A binder for this site has to satisfy two kinds of chemistry at once. One part of the surface is a groove lined with glycines and aromatic rings, where exposed backbone offers hydrogen bonds. Next to it lies a polar patch with acidic and basic side chains close together. The target is a serine protease from Alphaproteobacteria, possibly a single domain of the full protein, and the binder is a 63-residue minibinder. All structures and binding effects here are model predictions, so experiments could tell a different story.

Target sequence: MLAACASSGAPVARIAEPQIAQAYLPLQARIHLGIDTADGAAVVIAPGIAVTNAHNANLVDPKSIIGRRSDYDLMFFRARHGAPPQTAPVGVGAAVIAYGQGGGGALRIARGTVREIVRCQDCAAANYFIFANDRRREDNAGPGFSGGPVLDTAGRLVGITFGYKDSGRQRLIYAYDMERVRAELSALQKPAN

Starting binder: MDDEFYFPASDNIPSLRSYLRELEARLASGTLSPAEQREVRRRIKNVRERIRALERRARRRRR

In silico complex, binder last:
């Protein structure tokens, strides 16, 4: 019975960091047969604009979608509520916290340390970073954390979770940094020529 | 760095299928550079594998 709820962070009653709490949007799954669970997350990153992963698009009102940057698994949509938090860059070795709707449709928290920053050699900006909690696999982010915030210990937004990889007892968590997120929003907002 | 296979951090099959269709449309568009095509194909593979794993889990739970 624990397998369905394990490996997706720990239950938490609320987001402790005020700027993150005001930016966080749980995304509800629409399930035929009448049971809705939250299956993902989004973050307000600019006035009226939220980001999530493109793979969460089915959890968002299609009329609210501003645009998709599917090559980066990012999607931006109009948000009626919330305010953007302060952001910061991320470095190897930094302690991070993630929030999402992991396991059972409730708010979950996960912690880790940045292990690697992966840069695209064909790109001007960092592509993504990888973090892990080496103590316990089940304390890691996972399903339901997509689109959710990754923050530093000062409560500043450093990234958006998009994926994970299990390798033995370890889980590696993948997130785009905010430079990548902003670059992809800017690409949607540039006038066509 | 090695080609990394990762799963989307979602267990919502309809959402993953919608994203898969979008990636397939991107690949078919004819607008991608060779590097972009490789990345989109990698993402397609990862999403398909995630969906298959979730479908296997769902069948076992119904038993």
């Amino acid at each position: 019975m624990l397998a369905a709820c394990a490996s997706s962070g720990a239950p938490v009653a609320r987001i402790a960091e005020p700027q993150i709490a005001q930016a966080y949007l749980p995304l509800q799954a629409r399930i035929h047969l009448g049971i809705d669970t939250a299956d993902g997350a989004a973050v307000v990153i600019a006035p009226g604009i939220a980001v999530t992963n493109a793979h969460n698009a089915n959890l968002v009102d299609p009329k609210s979608i501003i645009g998709r940057r599917s090559d980066y698994d990012l999607m931006f949509f109009r948000a009626r509520h919330g305010a953007p938090p302060q952001t910061a860059p991320v470095g190897v070795g930094a302690a991070v916290i993630a929030y999402g709707q992991g396991g059972g449709g409730a708010l979950r928290i996960a912690r880790g340390t940045v292990r690697e920053i992966v840069r695209c050699q064909d790109c001007a900006a960092a592509n993504y970073f990888i973090f892990a909690n080496d103590r316990r696999r089940e304390d890691n982010a996972g399903p339901g954390f997509s689109g959710g915030p990754v923050l530093d210990t000062a409560g500043r937004l450093v990234g958006i979770t998009f994926g994970y990889k299990d390798s033995g007892r370890q889980r590696l968590i993948y997130a785009y940094d905010m430079e990548r997120v902003r670059a992809e929003l800017s690409a949607l907002q540039k006038p066509a020529n | 760095m090695d080609d990394e296979f990762y799963f989307p951090a979602s267990d919502n099959i309809p959402s993953l299928r919608s994203y898969l269709r979008e990636l397939e449309a991107r690949l078919a568009s004819g607008t991608l550079s060779p590097a972009e095509q490789r990345e989109v194909r990698r993402r397609i593979k990862n999403v398909r594998e995630r969906i298959r794993a979730l479908e296997r889990r769902a069948r076992r739970r119904r038993r």

The binder begins with an extended loop, followed by two helices. In the loop, F7 pairs its backbone with target Y164, P8 rests on target H55, and A9 makes backbone hydrogen bonds with target G144, S146 and F162. The first helix brings Y19 and E22 to the region around target S70, while the second presents R43 to target D71 and R50 to target Y164. Every substitution below is in the binder, and each mutant is compared with the baseline, meaning the best design up to that point.

The A9->L + E39->R + R48->K mutant is predicted to have higher affinity for the target. Leucine keeps the backbone hydrogen bonds to target G144 and S146, loses the one to F162, and extends the packing to G142, F162 and Y164. It appears to fill space that alanine left empty. Binder E39 only grazed target D71, acid against acid, whereas R39 forms a salt bridge with it and both stacks against and hydrogen bonds to target Y72. Position 48 has no lasting contact with either side chain. The substitutions at 9 and 39 both make chemical sense, but this mutant cannot divide the credit. All three are carried into the new baseline.

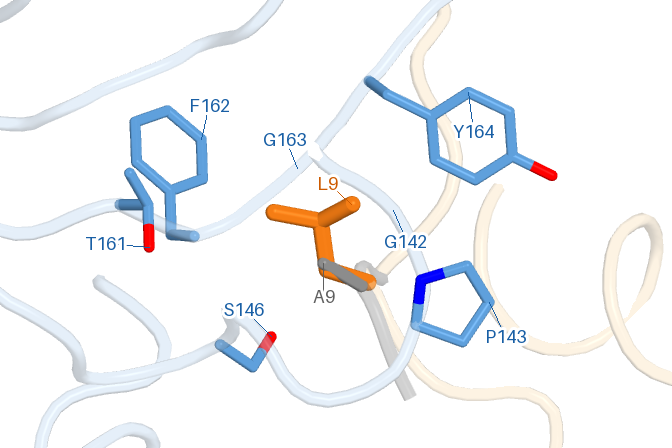
A9->L beside target G142, S146, F162, G163 and Y164, with the old side chain in gray, the new one in orange and target residues in blue. In every panel, a dashed line is a polar contact in that particular model; a bond that most other predictions lack is treated as absent in the text.

Carrying Y19->H + E22->K + R39->H, the binder is predicted to be severely impaired in binding. No reliable bound arrangement emerges, so only the old contacts can guide us. Binder Y19 lay against target A54, H55, S70 and D73 and hydrogen bonded to the S70 backbone, which a shorter histidine may be unable to do. Binder E22 paired with target R68, where lysine would put two positive charges together. The arginine that paired with target D71 is gone too. Any of these could contribute, and the baseline stands.

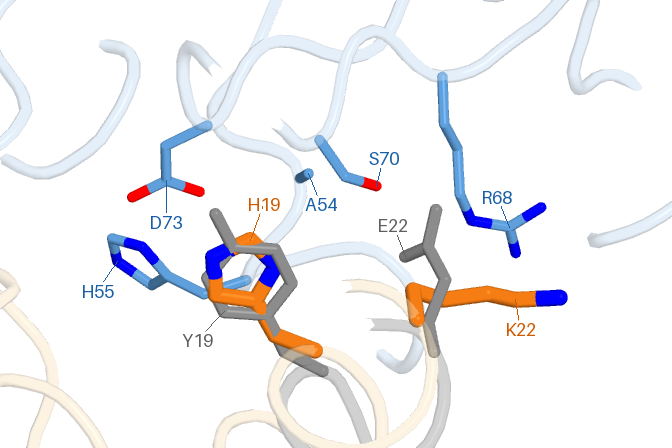
Y19->H and E22->K, shown with target A54, H55, R68, S70 and D73.

If the binder acquires N12->S + E22->S + R26->F, the modelled complex becomes less stable. Serine at 12 only brushes target A38, which asparagine packed against. Serine at 22 gives up the salt bridge to target R68 and the hydrogen bond to S70. F26 does settle against target D71, but an aromatic ring is a poor partner for a carboxylate, and binder L16 also loses its contact with target H55. The lost charge pair is a plausible cause, though it is not isolated here. None of these is kept.

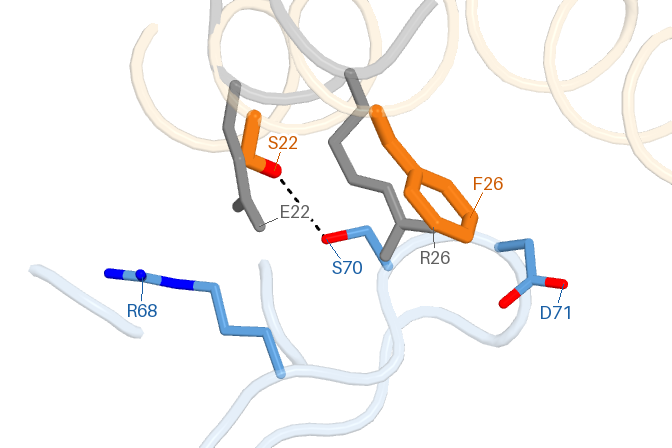
E22->S and R26->F next to target R68, S70 and D71.

Now take R39->H on its own. The predicted result is a decline in binding. Histidine hydrogen bonds to the backbone of target D71 and touches D71 and A124, but the salt bridge and the interactions with Y72 disappear. Being shorter and mostly uncharged, it seems unable to stand in for arginine, which stays.

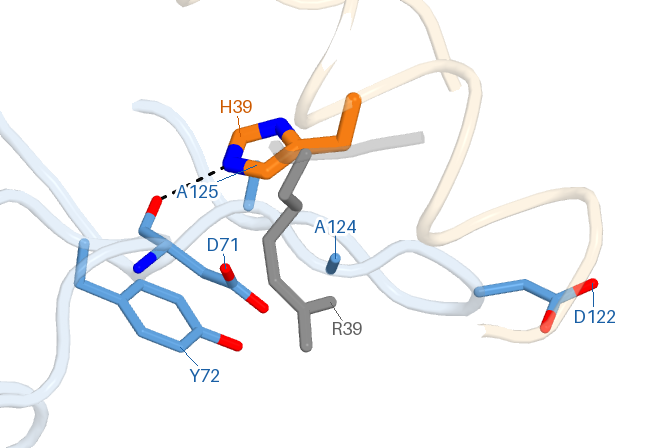
R39->H among target D71, Y72, D122 and A124.

The binder with L16->Q + E36->D + R50->K is expected to bind less tightly than the baseline. Q16 still lies on target H55, although it brings a polar amide to a formerly greasy contact. D36 no longer holds its negative charge near target D71, which ought to help. K50 keeps the hydrogen bond to target Y164 but loses the packing that arginine's flat guanidinium group can supply. Binder L9 and S10 even gain backbone hydrogen bonds, to target F162 and H55 respectively. Poorer packing at 16 or 50 may outweigh these gains, but the contacts do not settle it. The set is dropped.

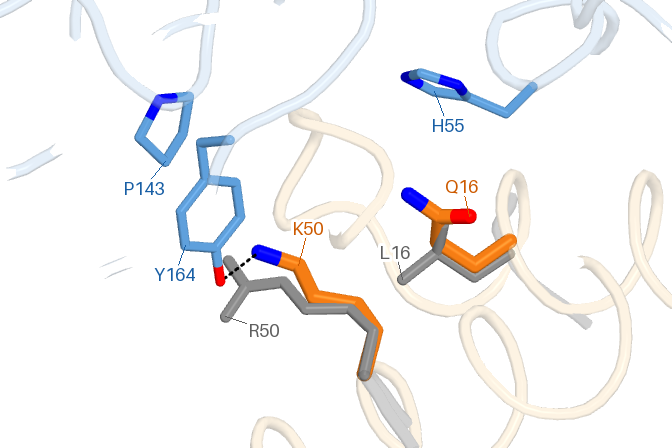
R50->K and L16->Q with target H55, P143 and Y164.

For R39->A, the computed affinity comes out behind the baseline. Alanine makes no sustained contact with the target, so the bonds to D71 and Y72 go with nothing in return. This suggests that arginine contributes in its own right, beyond having displaced an awkward glutamate, and it is retained.

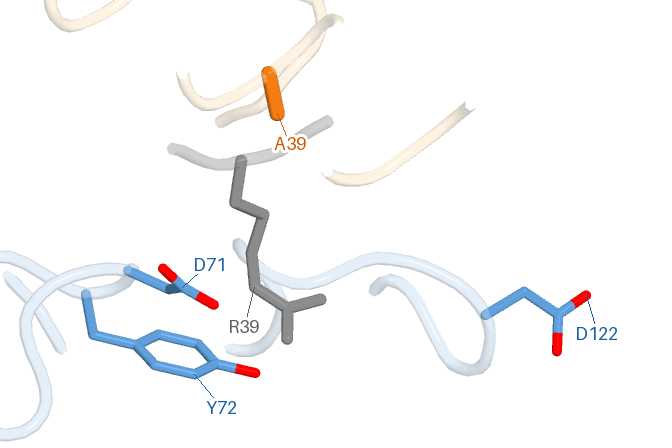
R39->A near target D71, Y72 and D122.

The R39->Q substitution is predicted to weaken affinity for the target. Much like histidine, glutamine finds the backbone of target D71 and touches A124, while giving up the salt bridge and the contact with Y72. Taken together, histidine, alanine and glutamine suggest that this position needs arginine's combination of reach and positive charge, and that a neutral hydrogen bond is not enough. R39 remains.

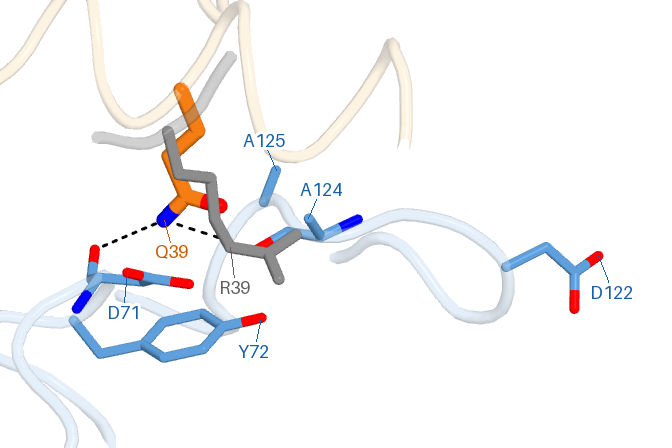
R39->Q alongside target D71, Y72, D122 and A124.

With R43->Q, the binder shows improved predicted binding. Arginine here hydrogen bonded to target Y176 and the D71 backbone, and pressed against D71, Y72 and D73. Glutamine keeps only the backbone hydrogen bond and the packing at D71, so the contacts alone do not explain the gain. One possibility is that, with binder R39 a helical turn away already pairing with D71, a second bulky cation costs more in crowding and desolvation than it returns. Q43 joins the baseline.

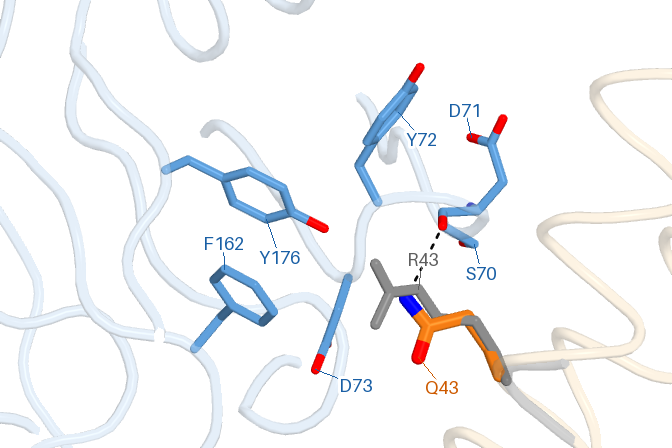
R43->Q surrounded by target S70, D71, Y72, D73, F162 and Y176.

Give the binder F5->W, and the complex is predicted to be less stable. Phenylalanine made only glancing contact with target K165 and Y174, while tryptophan packs against K165 alone. An indole beside a lysine is often favorable, so the reason for the decline is unclear. F5 stays.

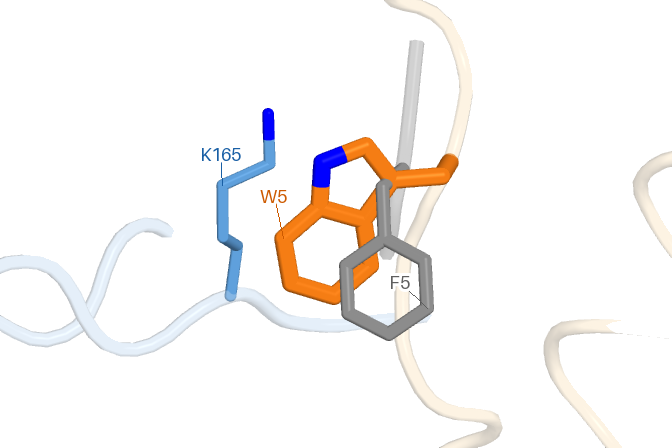
F5->W beside target K165.

Another mutant combines N12->M + E22->D + R50->Y. The computed outcome is a steep decline in binding, with no convincing placement on the target. In the baseline, binder N12 sits against target A38, E22 bonds to R68 and S70, and R50 bonds to and lies on Y164. Aspartate keeps the charge at 22 but may fall short of its partners, while methionine and tyrosine change both shape and polarity at their positions. The blame cannot be assigned, and all three are discarded.

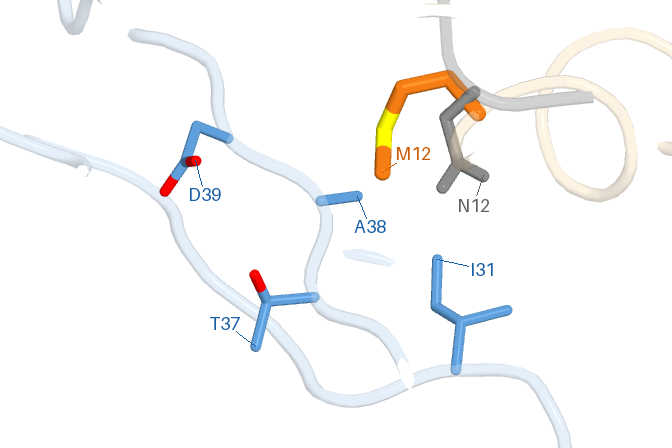
N12->M, laid onto the earlier design's pose, with target I31, T37, A38 and D39.

The binder with L9->I + N12->Q + R26->Q should, by prediction, bind far more weakly than the baseline. Here too, the complex has no dependable geometry. Binder L9 was enclosed by target G142, F145, S146 and the strand from T161 to Y164. Isoleucine branches right next to the backbone and may not fit a pocket that accepts alanine and leucine. That is only a suspicion, since Q12 could also disturb the contact with target A38. Binder R26 had merely skimmed the target. The baseline is unchanged.

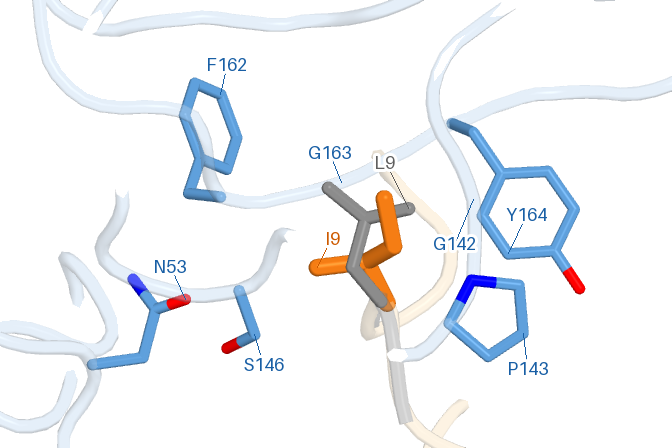
L9->I amid target G142, P143, S146, F162, G163 and Y164.

For L16->E, the modelled affinity falls far behind the baseline, and no trustworthy bound structure is obtained. Binder L16 has only a light contact with target H55 at this stage, which hardly accounts for so large an effect. A charge may be costly to tuck in here, or leucine may help support the binder's own shape. Either reading is compatible with the milder decline of the mutant containing neutral Q16. Leucine is kept.

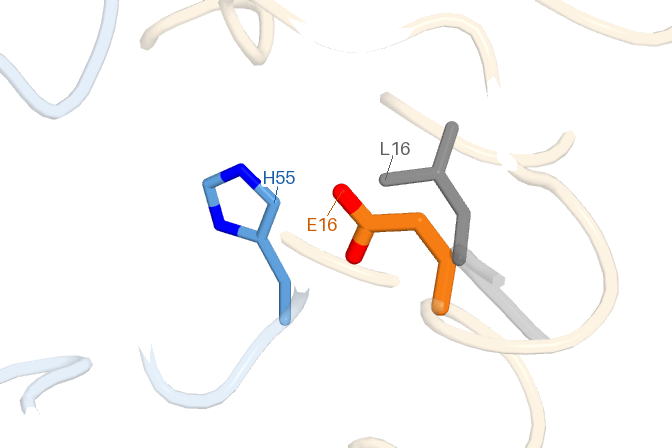
L16->E next to target H55.

The Y6->I substitution boosts predicted affinity for the target. Isoleucine keeps the packing on target G163 and Y174 but not on F162, and binder E4 loses its hydrogen bond and packing with Y174. Meanwhile, binder L9 recovers its backbone hydrogen bond to target G144. Beta-branched residues favor extended backbones, so isoleucine may help the loop lie along the target strand and seat L9 better. I6 is carried forward.

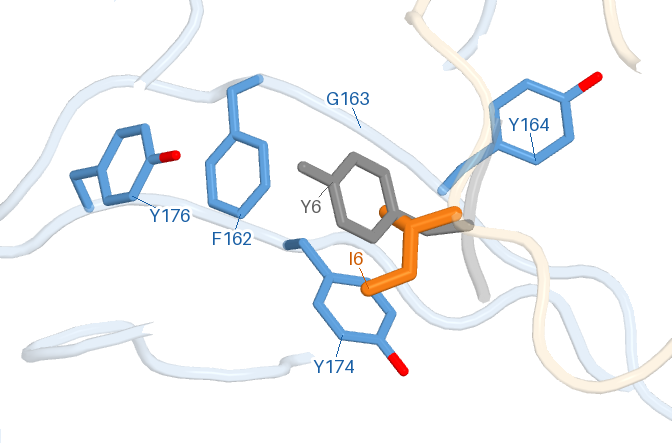
Y6->I against target F162, G163, Y164 and Y174.

Carrying F7->L, the binder is about unchanged in predicted binding. Leucine preserves both the backbone pairing with target Y164 and the packing against it. The aromatic ring therefore seems dispensable when another hydrophobic side chain covers that tyrosine. With no clear gain, F7 stays.

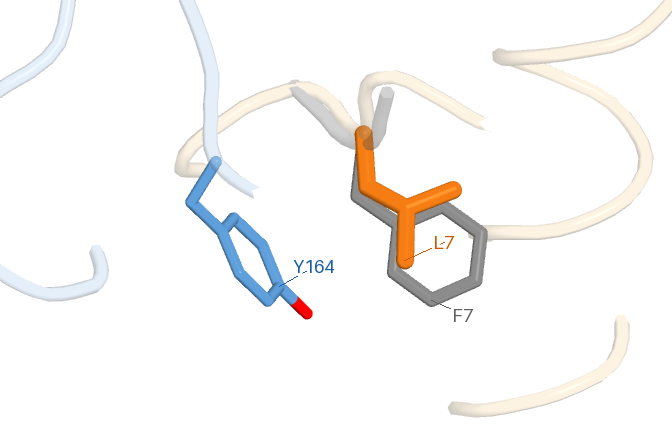
F7->L beside target Y164.

If the binder takes on S10->Y, the modelled complex is much less stable. Serine sat lightly near target H55, P143 and S146, whereas tyrosine packs against A38, H55 and L59. Binder E4 gains a salt bridge to target K165, but R39 loses its packing on D71. The new contacts do not explain the drop. Perhaps fitting a large ring immediately after L9 shifts the binder out of its preferred position. Serine is retained.

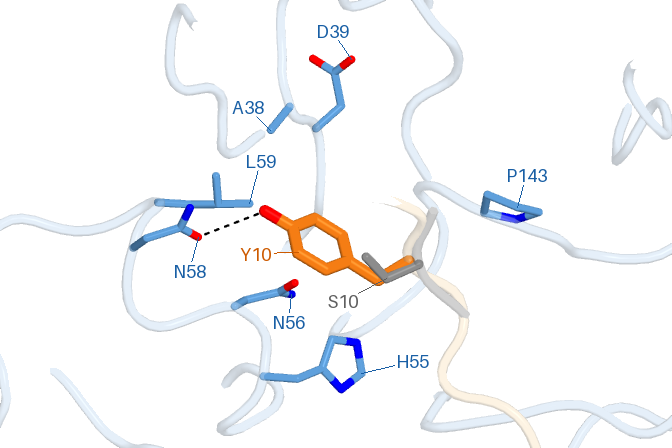
S10->Y with target A38, H55, N58, L59 and P143.

The best design overall carries Y6->I + A9->L + E39->R + R43->Q + R48->K. It is predicted to bind far better than the starting binder, and its interface is modelled with confidence.

Final binder: MDDEFIFPLSDNIPSLRSYLRELEARLASGTLSPAEQRRVRRQIKNVKERIRALERRARRRRR

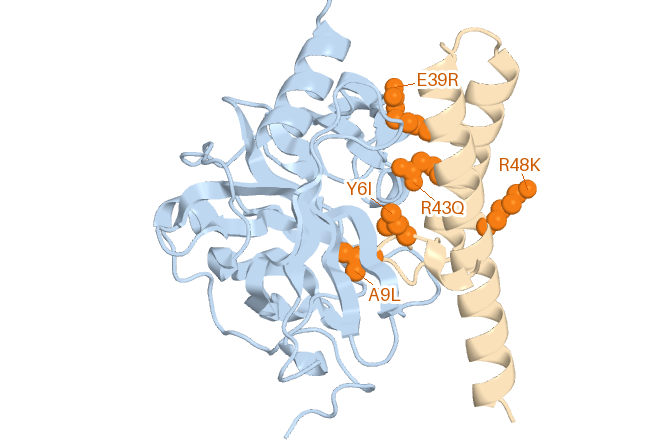
The whole final complex, with the target in pale blue, the binder in pale orange and side chains that differ from the start as orange spheres.

For this target, the predictions favor an extended binder loop that hydrogen bonds to the backbone of target Y164 and G144. Along that loop, they favor isoleucine over tyrosine at 6, phenylalanine or leucine at 7, and a small residue at 10. Leucine at 9 fills the pocket around target G142, S146 and G163, although its benefit was never tested alone.

On the helices, the clearest preferences are arginine at 39, facing target D71 and Y72, and neutral glutamine over arginine at 43. Position 16, by target H55, is best left hydrophobic. Binder Y19 against target H55 and S70, E22 against R68, and R50 against Y164 also look worth preserving, with the caveat that they were only changed in combination.

The predictions argue against a negative charge at 16, a shorter neutral residue at 39, tryptophan at 5 and tyrosine at 10. Extra contacts from a bigger side chain are no guarantee of better predicted binding, and at 6 and 43 the smaller residue does better.